# Substitutions in a minibinder against an ABC transporter ATP-binding protein

The target is an ABC transporter ATP-binding protein from Actinomycetes.

Target sequence: MINRCSLTCYDLFMQFPHAGRPALDDVSLVMPAGSVNVIVGASGSGKSTLLMCLAGLEAPTRGRVVHGDVDVYGLDDRRRAAWRLQTIGLVFQNSELVPELTLRDNIALPLELLGTGRRDALKRADHLAEILDLSESNKRRPSEVSGGQAQRAAVGRALAHRPAVVLADEPTGALDTTNRHAVIDLLDELVRAEGSTLVMVTHDEHTLPGNARIIRLADGRIVGDAS

Starting binder sequence: MSEAEREFKEALKEIEKLLDEVLEGKVPYNEELKKRARKIHERVAKVYYKKMKEENGGKLSENEKKYLDDTLRFSGMVFYLVNFMFF

Backbone model:
């Protein structure tokens, strides 16, 4: 049973060396289990920094990130990486697939890292490839497929281990219009089917999951929350 | 054994050592670690695809093919772990 809990941040403050102002300035959010949340804002608003803090990838200068009973930055590095591997699915703007592996092998990676046997991991990867319309491309490498196909494979990888939380950083930023809608629809479908919490950051307010909570970020601060 | 097989075994030793160092927490997580993991994986992949292309499937035993496949997958998993999970 996957532990489905709220993802919460408290008073996040993030100041990078040599930056003239903080990237995050007193950000607090509660993202309930199973919710679909989109953080919008201009370039430099702090969206990606916030997402990386929520992912356990970038320690905030101050504040806390909590998932259920887990204080993410209270864990040592090894335990935080284990939490991330188990709990988090990641989608990046430029798919970030391992280029030398097939799409199928890329999708199976998180399951194999978590100890799932190869046969079962590949069965799951094949199932996801069917949903993602990748069955004919499944055994090709990222360089042998379109950007849209690579991104759909990255979505599959993010969901392969059925994570409690999916974090997506500009998941359609490198795609043309048709592929943007396709990727967003598939991401939304898979997240809802698994009951995962989605947190997506984007500057494109026109290609969003349906019925998403919209959180507006400007200059490192929340300036709108459609609740 | 061939020069390719030697290169492959050496690269495999390097990626296993990298994984051990990462899991034991004995190396700083930084861009140099990511570059090291990338280089090792690229060496493994280069030998893998060269071997598969030149042999055209008809010359490799099932055990040899399995060994090559498993090694490429292991190398890719360590690369993924280092680049996306441990920082």
């Amino acid at each position: 049973m996957i532990n489905r809990c709220s993802l919460t941040c408290y008073d996040l403050f993030m100041q990078f060396p040599h930056a003239g102002r903080p990237a995050l300035d007193d950000v607090s959010l509660v993202m309930p289990a199973g919710s679909v949340n989109v953080i919008v804002g201009a370039s430099g608003s702090g969206k990606s920094t916030l997402l990386m803090c929520l992912a356990g990838l970038e320690a905030p200068t101050r504040g806390r990130v909590v998932h259920g009973d887990v204080d993410v930055y209270g864990l040592d590095d090894r335990r935080r990486a284990a939490w991330r591997l188990q709990t988090i699915g990641l989608v990046f703007q430029n798919s970030e697939l391992v280029p030398e592996l097939t799409l199928r092998d890329n999708i199976a990676l998180p399951l194999e890292l978590l100890g799932t046997g190869r046969r079962d991991a590949l069965k799951r990867a094949d199932h996801l490839a069917e949903i993602l319309d990748l069955s004919e491309s499944n055994k090709r490498r990222p360089s042998e497929v379109s950007g849209g196909q690579a991104q759909r494979a990255a979505v599959g990888r993010a969901l392969a281990h059925r994570p409690a939380v999916v974090l997506a950083d500009e998941p359609t930023g490198a795609l043309d219009t048709t592929n943007r809608h396709a990727v967003i629809d598939l991401l939304d479908e898979l997240v809802r089917a698994e009951g995962s919490t989605l947190v997506m950051v984007t500057h494109d307010e026109h290609t969003l999951p349906g019925n998403a909570r919209i959180i507006r970020l400007a200059d490192g601060r929340i300036v709108g929350d459609a609740s | 054994m061939s020069e390719a097989e030697r290169e492959f075994k050496e690269a495999l030793k390097e990626i296993e050592k990298l994984l051990d160092e990462v899991l034991e927490g004995k190396v700083p997580y930084n861009e140099e670690l990511k570059k090291r993991a990338r280089k090792i994986h690229e060496r493994v992949a280069k030998v893998y695809y060269k071997k598969m292309k030149e042999e055209n499937g008809g010359k490799l035993s099932e055990n040899e093919k399995k060994y090559l496949d498993d090694t490429l997958r292991f190398s890719g998993m360590v690369f993924y772990l280092v680049n996306f999970m441990f920082f």

All structures and effects of substitutions described here are computed predictions, not measurements.

1. Binder Y49, in helix 2, lies against target E100 and R141 and hydrogen-bonds to the E100 backbone. Would Y49→F make the binder hold the target any differently from the starting design?

Prediction: Yes, more strongly, and this becomes the incumbent, the design that further steps build on. F49 gives up the hydrogen bond but keeps both neighbours, suggesting that the ring does the useful work and the hydroxyl does not repay the cost of shedding water.

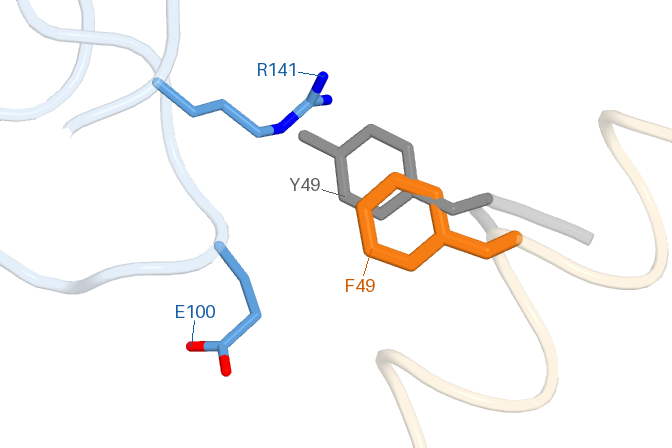
Y49→F beside target E100 and R141, with the old side chain in gray, the new one in orange and target residues in blue. Dashes in these pictures mark polar contacts in a single prediction; only those that persist from model to model count as bonds in the text.

2. Binder L19 and E32 make no lasting contact with the target, while F86, in the binder's tail, rests on target A81. How does affinity change with L19→Y/E32→K/F86→K?

Prediction: Affinity rises, and all three substitutions carry forward. K86 meets target L57, and its backbone hydrogen-bonds to target R84. Binder F87 settles onto target A81, A82 and L85, although binder F84 leaves target F92. Y19 and K32 stay off the interface, so the rearranged tail is a plausible cause, but no substitution is tested alone.

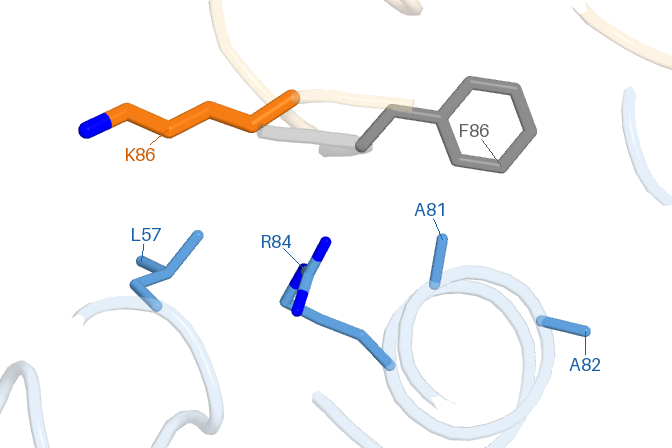
F86→K with target L57, A81, A82 and R84.

3. Binder E24 grazes target R78, binder F84 touches target E96, and binder K86 contacts target L57 and R84. What does E24→K/F84→Y/K86→G do to the bound state?

Prediction: It is stabilised, giving a new incumbent. Y84 hydrogen-bonds to E96 and reaches target F92. G86 loses L57 but keeps the backbone bond to R84, and K24 still only grazes R78. A hydroxyl is a good partner for a carboxylate, which may explain part of the joint gain.

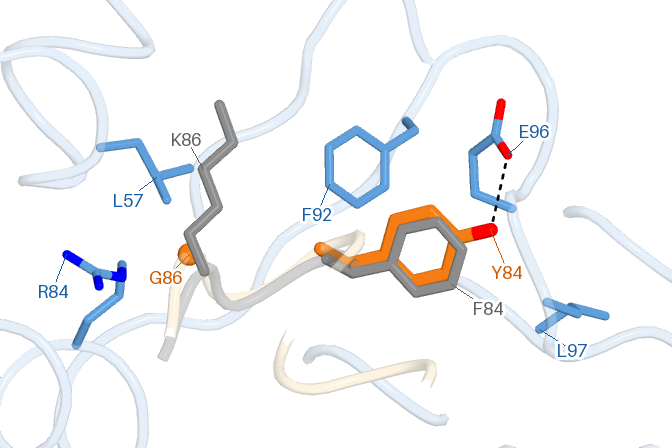
F84→Y/K86→G with target L57, R84, F92 and E96.

4. Binder F49 lies against target E100 and R141, binder Y84 meets target F92 and E96, and binder G86 bonds to target R84. Would F49→L/Y84→F/G86→K alter binding?

Prediction: Yes, it is far weaker, and the incumbent stands. L49 has no regular partner, F84 loses F92 and the hydrogen bond to E96, and binder H41 and L81 lose packing against target E100 and L85, respectively. K86 retains the backbone bond. Removing both the ring at 49 and the hydroxyl at 84 probably loosens the interface.

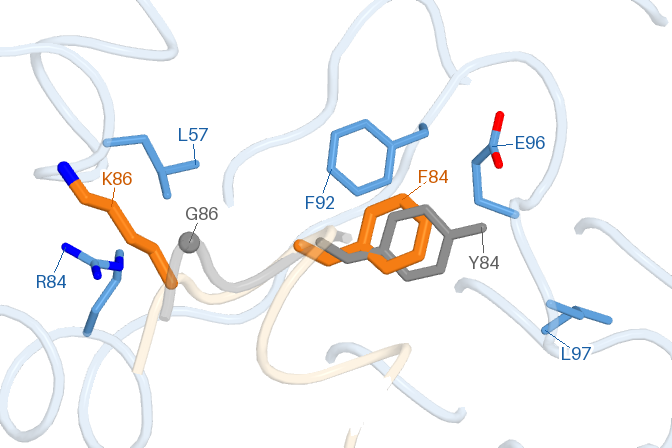
Y84→F/G86→K with target L57, R84, F92 and E96.

5. Binder Y48 brushes target R141. In binder helix 3, Y80 sits against target L109, L113 and R157, and L81 against target L85 and L113. What happens to affinity with Y48→D/Y80→R/L81→D?

Prediction: It falls sharply, and the variant is dropped. No reliable bound arrangement emerges, so new contacts cannot be described. A likely difficulty is the cost of burying charged groups against a patch of leucines.

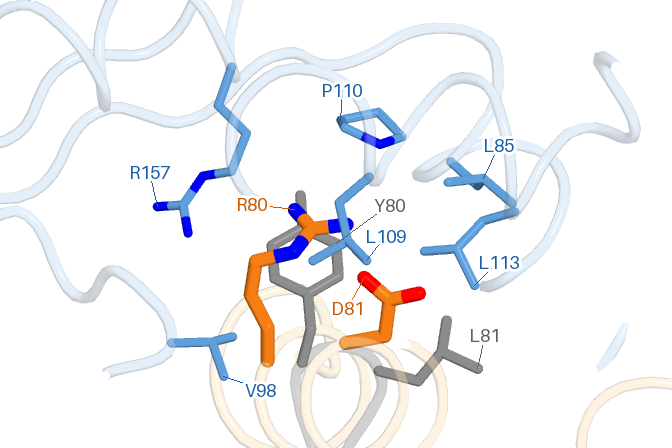
Y80→R/L81→D with target L85, L109, L113 and R157.

6. Binder F49 touches target E100 and R141, while binder Y80 and L81 cover the target's leucine patch. How would you characterise the effect of F49→R/Y80→I/L81→M on the bound state?

Prediction: It is greatly destabilised, so the incumbent stays. R49 forms a salt bridge with E100. I80 touches target V98 and L109 but loses L113 and R157, and M81 keeps only L113. The backbone bonds from binder L23 to target R78 and binder M85 to target R84 also disappear. The new charge pair apparently cannot offset such widespread losses.

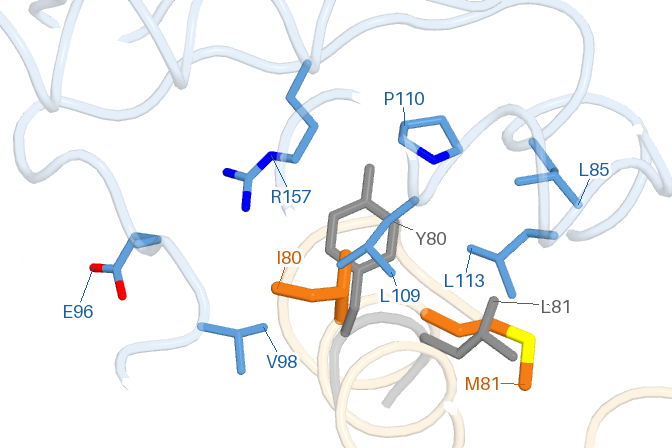
Y80→I/L81→M with target L85, V98, L109, L113 and R157.

7. Neither binder Y29, in a loop, nor binder A37, in helix 2, consistently touches the target. Would Y29→H/A37→V make any difference to binding?

Prediction: Yes, it is stronger, and both substitutions join the incumbent. H29 and V37 also lie off the interface, so contacts do not explain the gain. An effect on the binder's own fold is one possibility.

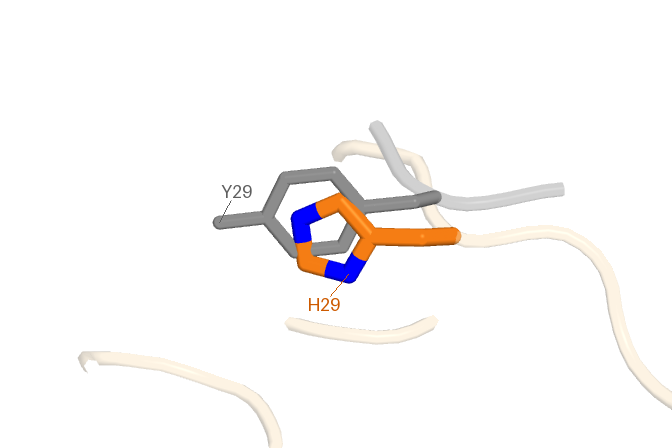
Y29→H, with no target residue near enough to draw.

8. Binder G25, in a loop, skims target R78, and binder Y80 spans target L109, L113 and R157. How does affinity respond to G25→Y/Y80→V?

Prediction: It drops steeply, and neither substitution is kept. Y25 lies against target D77 and R78 and hydrogen-bonds to the D77 backbone. V80, however, reaches only L109, and binder H41, L81 and M85 each lose some packing. Valine is probably too short to fill the space that tyrosine occupies.

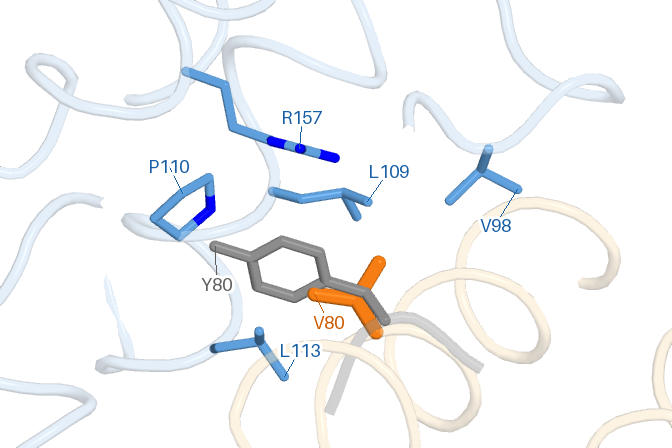
Y80→V with target V98, L109, L113 and R157.

9. Binder L72 touches target L101, binder R73 forms a salt bridge with target E112 near target R118, and binder L81 meets target L85 and L113. How does the bound state fare with L72→F/R73→K/L81→M?

Prediction: It is strongly destabilised, and the incumbent remains. F72 adds contact with target E100. K73 touches L101 and pairs with target D105 instead of E112, still near the positive R118, while M81 loses L85. The moved salt bridge and thinner leucine packing may both contribute.

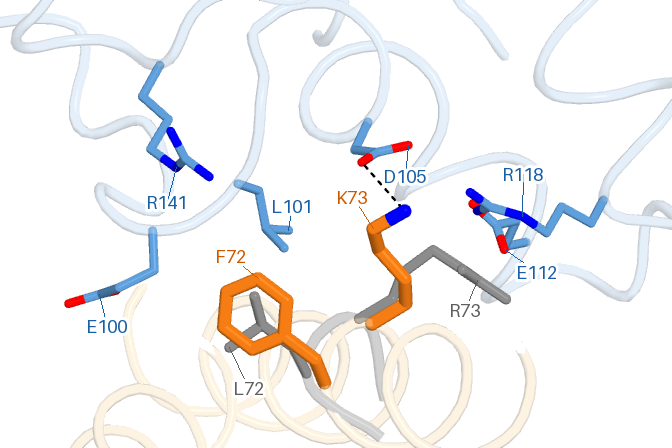
L72→F/R73→K with target E100, L101, D105, E112 and R118.

10. Binder K24 lightly touches target R78, binder M77 lies across target L109, E112 and L113, and binder Y80 meets those leucines and target R157. Would K24→W/M77→R/Y80→M change how tightly the binder holds?

Prediction: Yes, it holds far more weakly, and the variant is discarded. W24 rests against R78 with a backbone hydrogen bond, and M80 keeps tyrosine's partners while adding target P110. R77 forms a salt bridge with E112, but binder R73 loses its own. Binder L81 and M85 also part from target L85 and L90, respectively. R77 may merely displace an existing charge pair while bringing charge against the leucines.

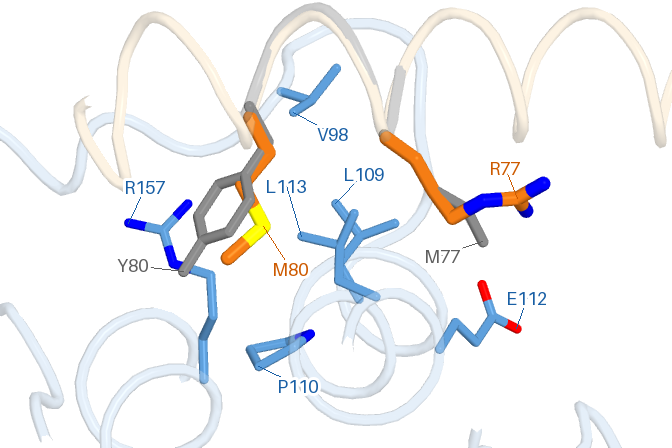
M77→R/Y80→M with target L109, P110, E112, L113 and R157.

11. Binder Y80 contacts target L109, L113 and R157, binder Y84 now rests only on target E96, and binder F87 covers target A81 and L85. What change in affinity follows Y80→F/Y84→K/F87→Q?

Prediction: Affinity falls a long way, leaving the incumbent in place. F80 keeps the same neighbours and K84 gains a salt bridge with E96, but Q87 and binder L81 both lose target L85. Uncovering that leucine is a plausible cause, although the loss of either tyrosine could also matter.

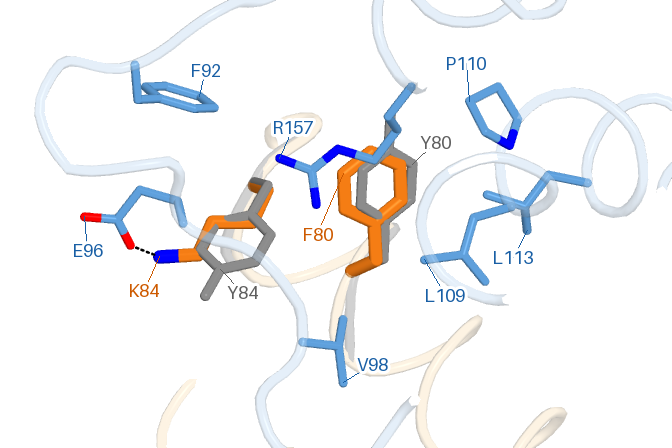
Y80→F/Y84→K with target F92, E96, L109, L113 and R157.

12. Binder L72 sits against target L101, binder L81 bridges target L85 and L113, and binder G86 bonds through its backbone to target R84. What is the impact of L72→I/L81→V/G86→Q on the bound state?

Prediction: It is much less stable, so nothing carries forward. I72 trades L101 for target E100, and V81 loses L85. Q86 keeps the backbone bond and adds target L57. Isoleucine and valine branch close to the backbone, which may suit both helix 3 and the target's leucines less well.

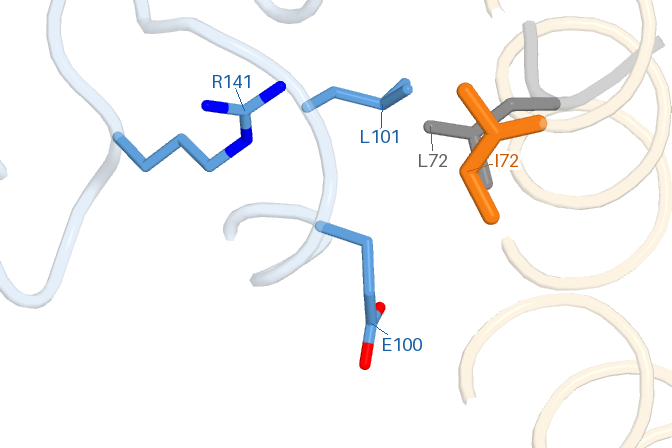
L72→I with target E100, L101 and R141.

13. Binder K24 grazes target R78, binder F49 lies against target E100 and R141, and binder G76 just reaches target V98 and L101. Would K24→E/F49→L/G76→S bind differently from the incumbent?

Prediction: Yes, far more weakly, and the variant is set aside. E24 still grazes R78, S76 presses against L101, and binder Y84 regains target F92. As in step 4, L49 loses hold of its partners, again suggesting a need for the ring, though crowding by serine could contribute.

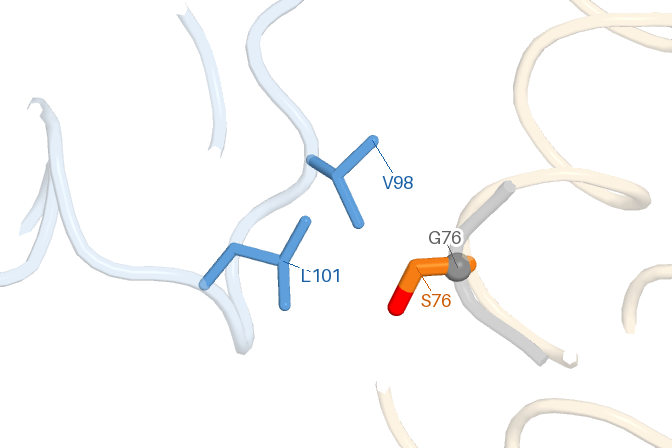
G76→S with target V98 and L101.

14. Binder A4, early in helix 1, has no persistent target partner. How does A4→E affect affinity?

Prediction: Affinity holds about steady, and the incumbent is retained. E4 finds no partner either, so the added charge is probably too remote to matter.

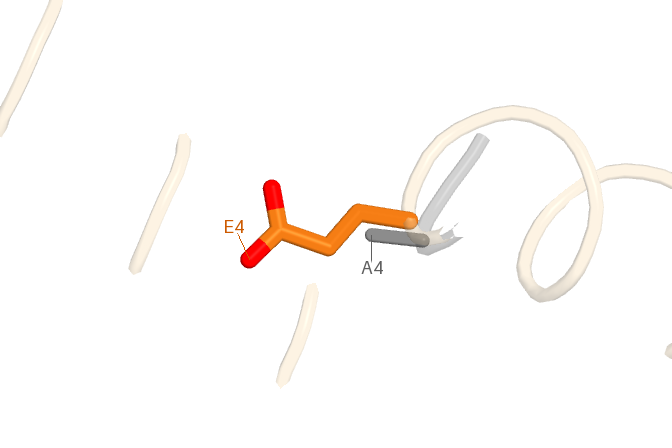
A4→E, with no target residue close enough to show.

15. Binder F8, also in helix 1, lies outside the interface. What does F8→L do to the bound state?

Prediction: It is essentially unaltered, and F8 stays. L8 likewise makes no lasting target contact, suggesting that the interface does not depend on this ring.

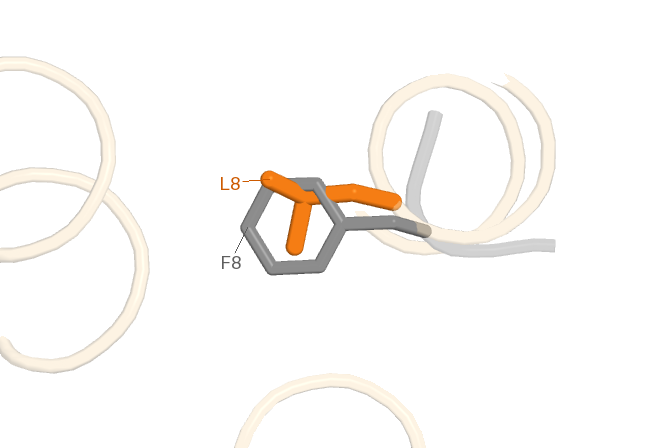
F8→L, with no target residue within drawing range.

The best design is the incumbent from step 7, predicted to bind far more strongly than the starting design, with a confidently modelled interface. It carries L19→Y/E24→K/Y29→H/E32→K/A37→V/Y49→F/F84→Y/F86→G.

Final binder sequence: MSEAEREFKEALKEIEKLYDEVLKGKVPHNEKLKKRVRKIHERVAKVYFKKMKEENGGKLSENEKKYLDDTLRFSGMVFYLVNYMGF

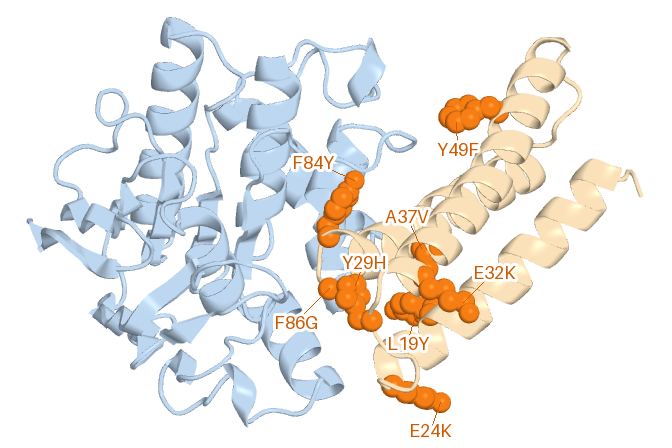
The final complex, with the target in pale blue, the binder in pale orange and side chains that differ from the start as orange spheres.

The predictions favor a hydrophobic face on helix 3: binder M77, Y80 and L81 over target L85, L109 and L113, with binder L72 and F79 against target L101 and V98. At binder position 49 they favor phenylalanine against target E100 and R141, the only gain traced to a single substitution. The favored design also has binder Y84 beside target E96, binder R73 paired with target E112, and binder H41 hydrogen-bonded to target E100. In the tail, binder F87 covers target A81 and L85, while the backbone of binder M85 and G86 holds target R84. The backbone of binder L23 similarly holds target R78.

The predictions disfavor variants that put charge against the leucine patch, remove the rings at binder positions 49, 80, 84 or 87, or replace binder L72 or L81, even with other hydrophobic residues. These warnings come from combined substitutions, so each position's share is uncertain, but none of those variants is rescued by a new salt bridge.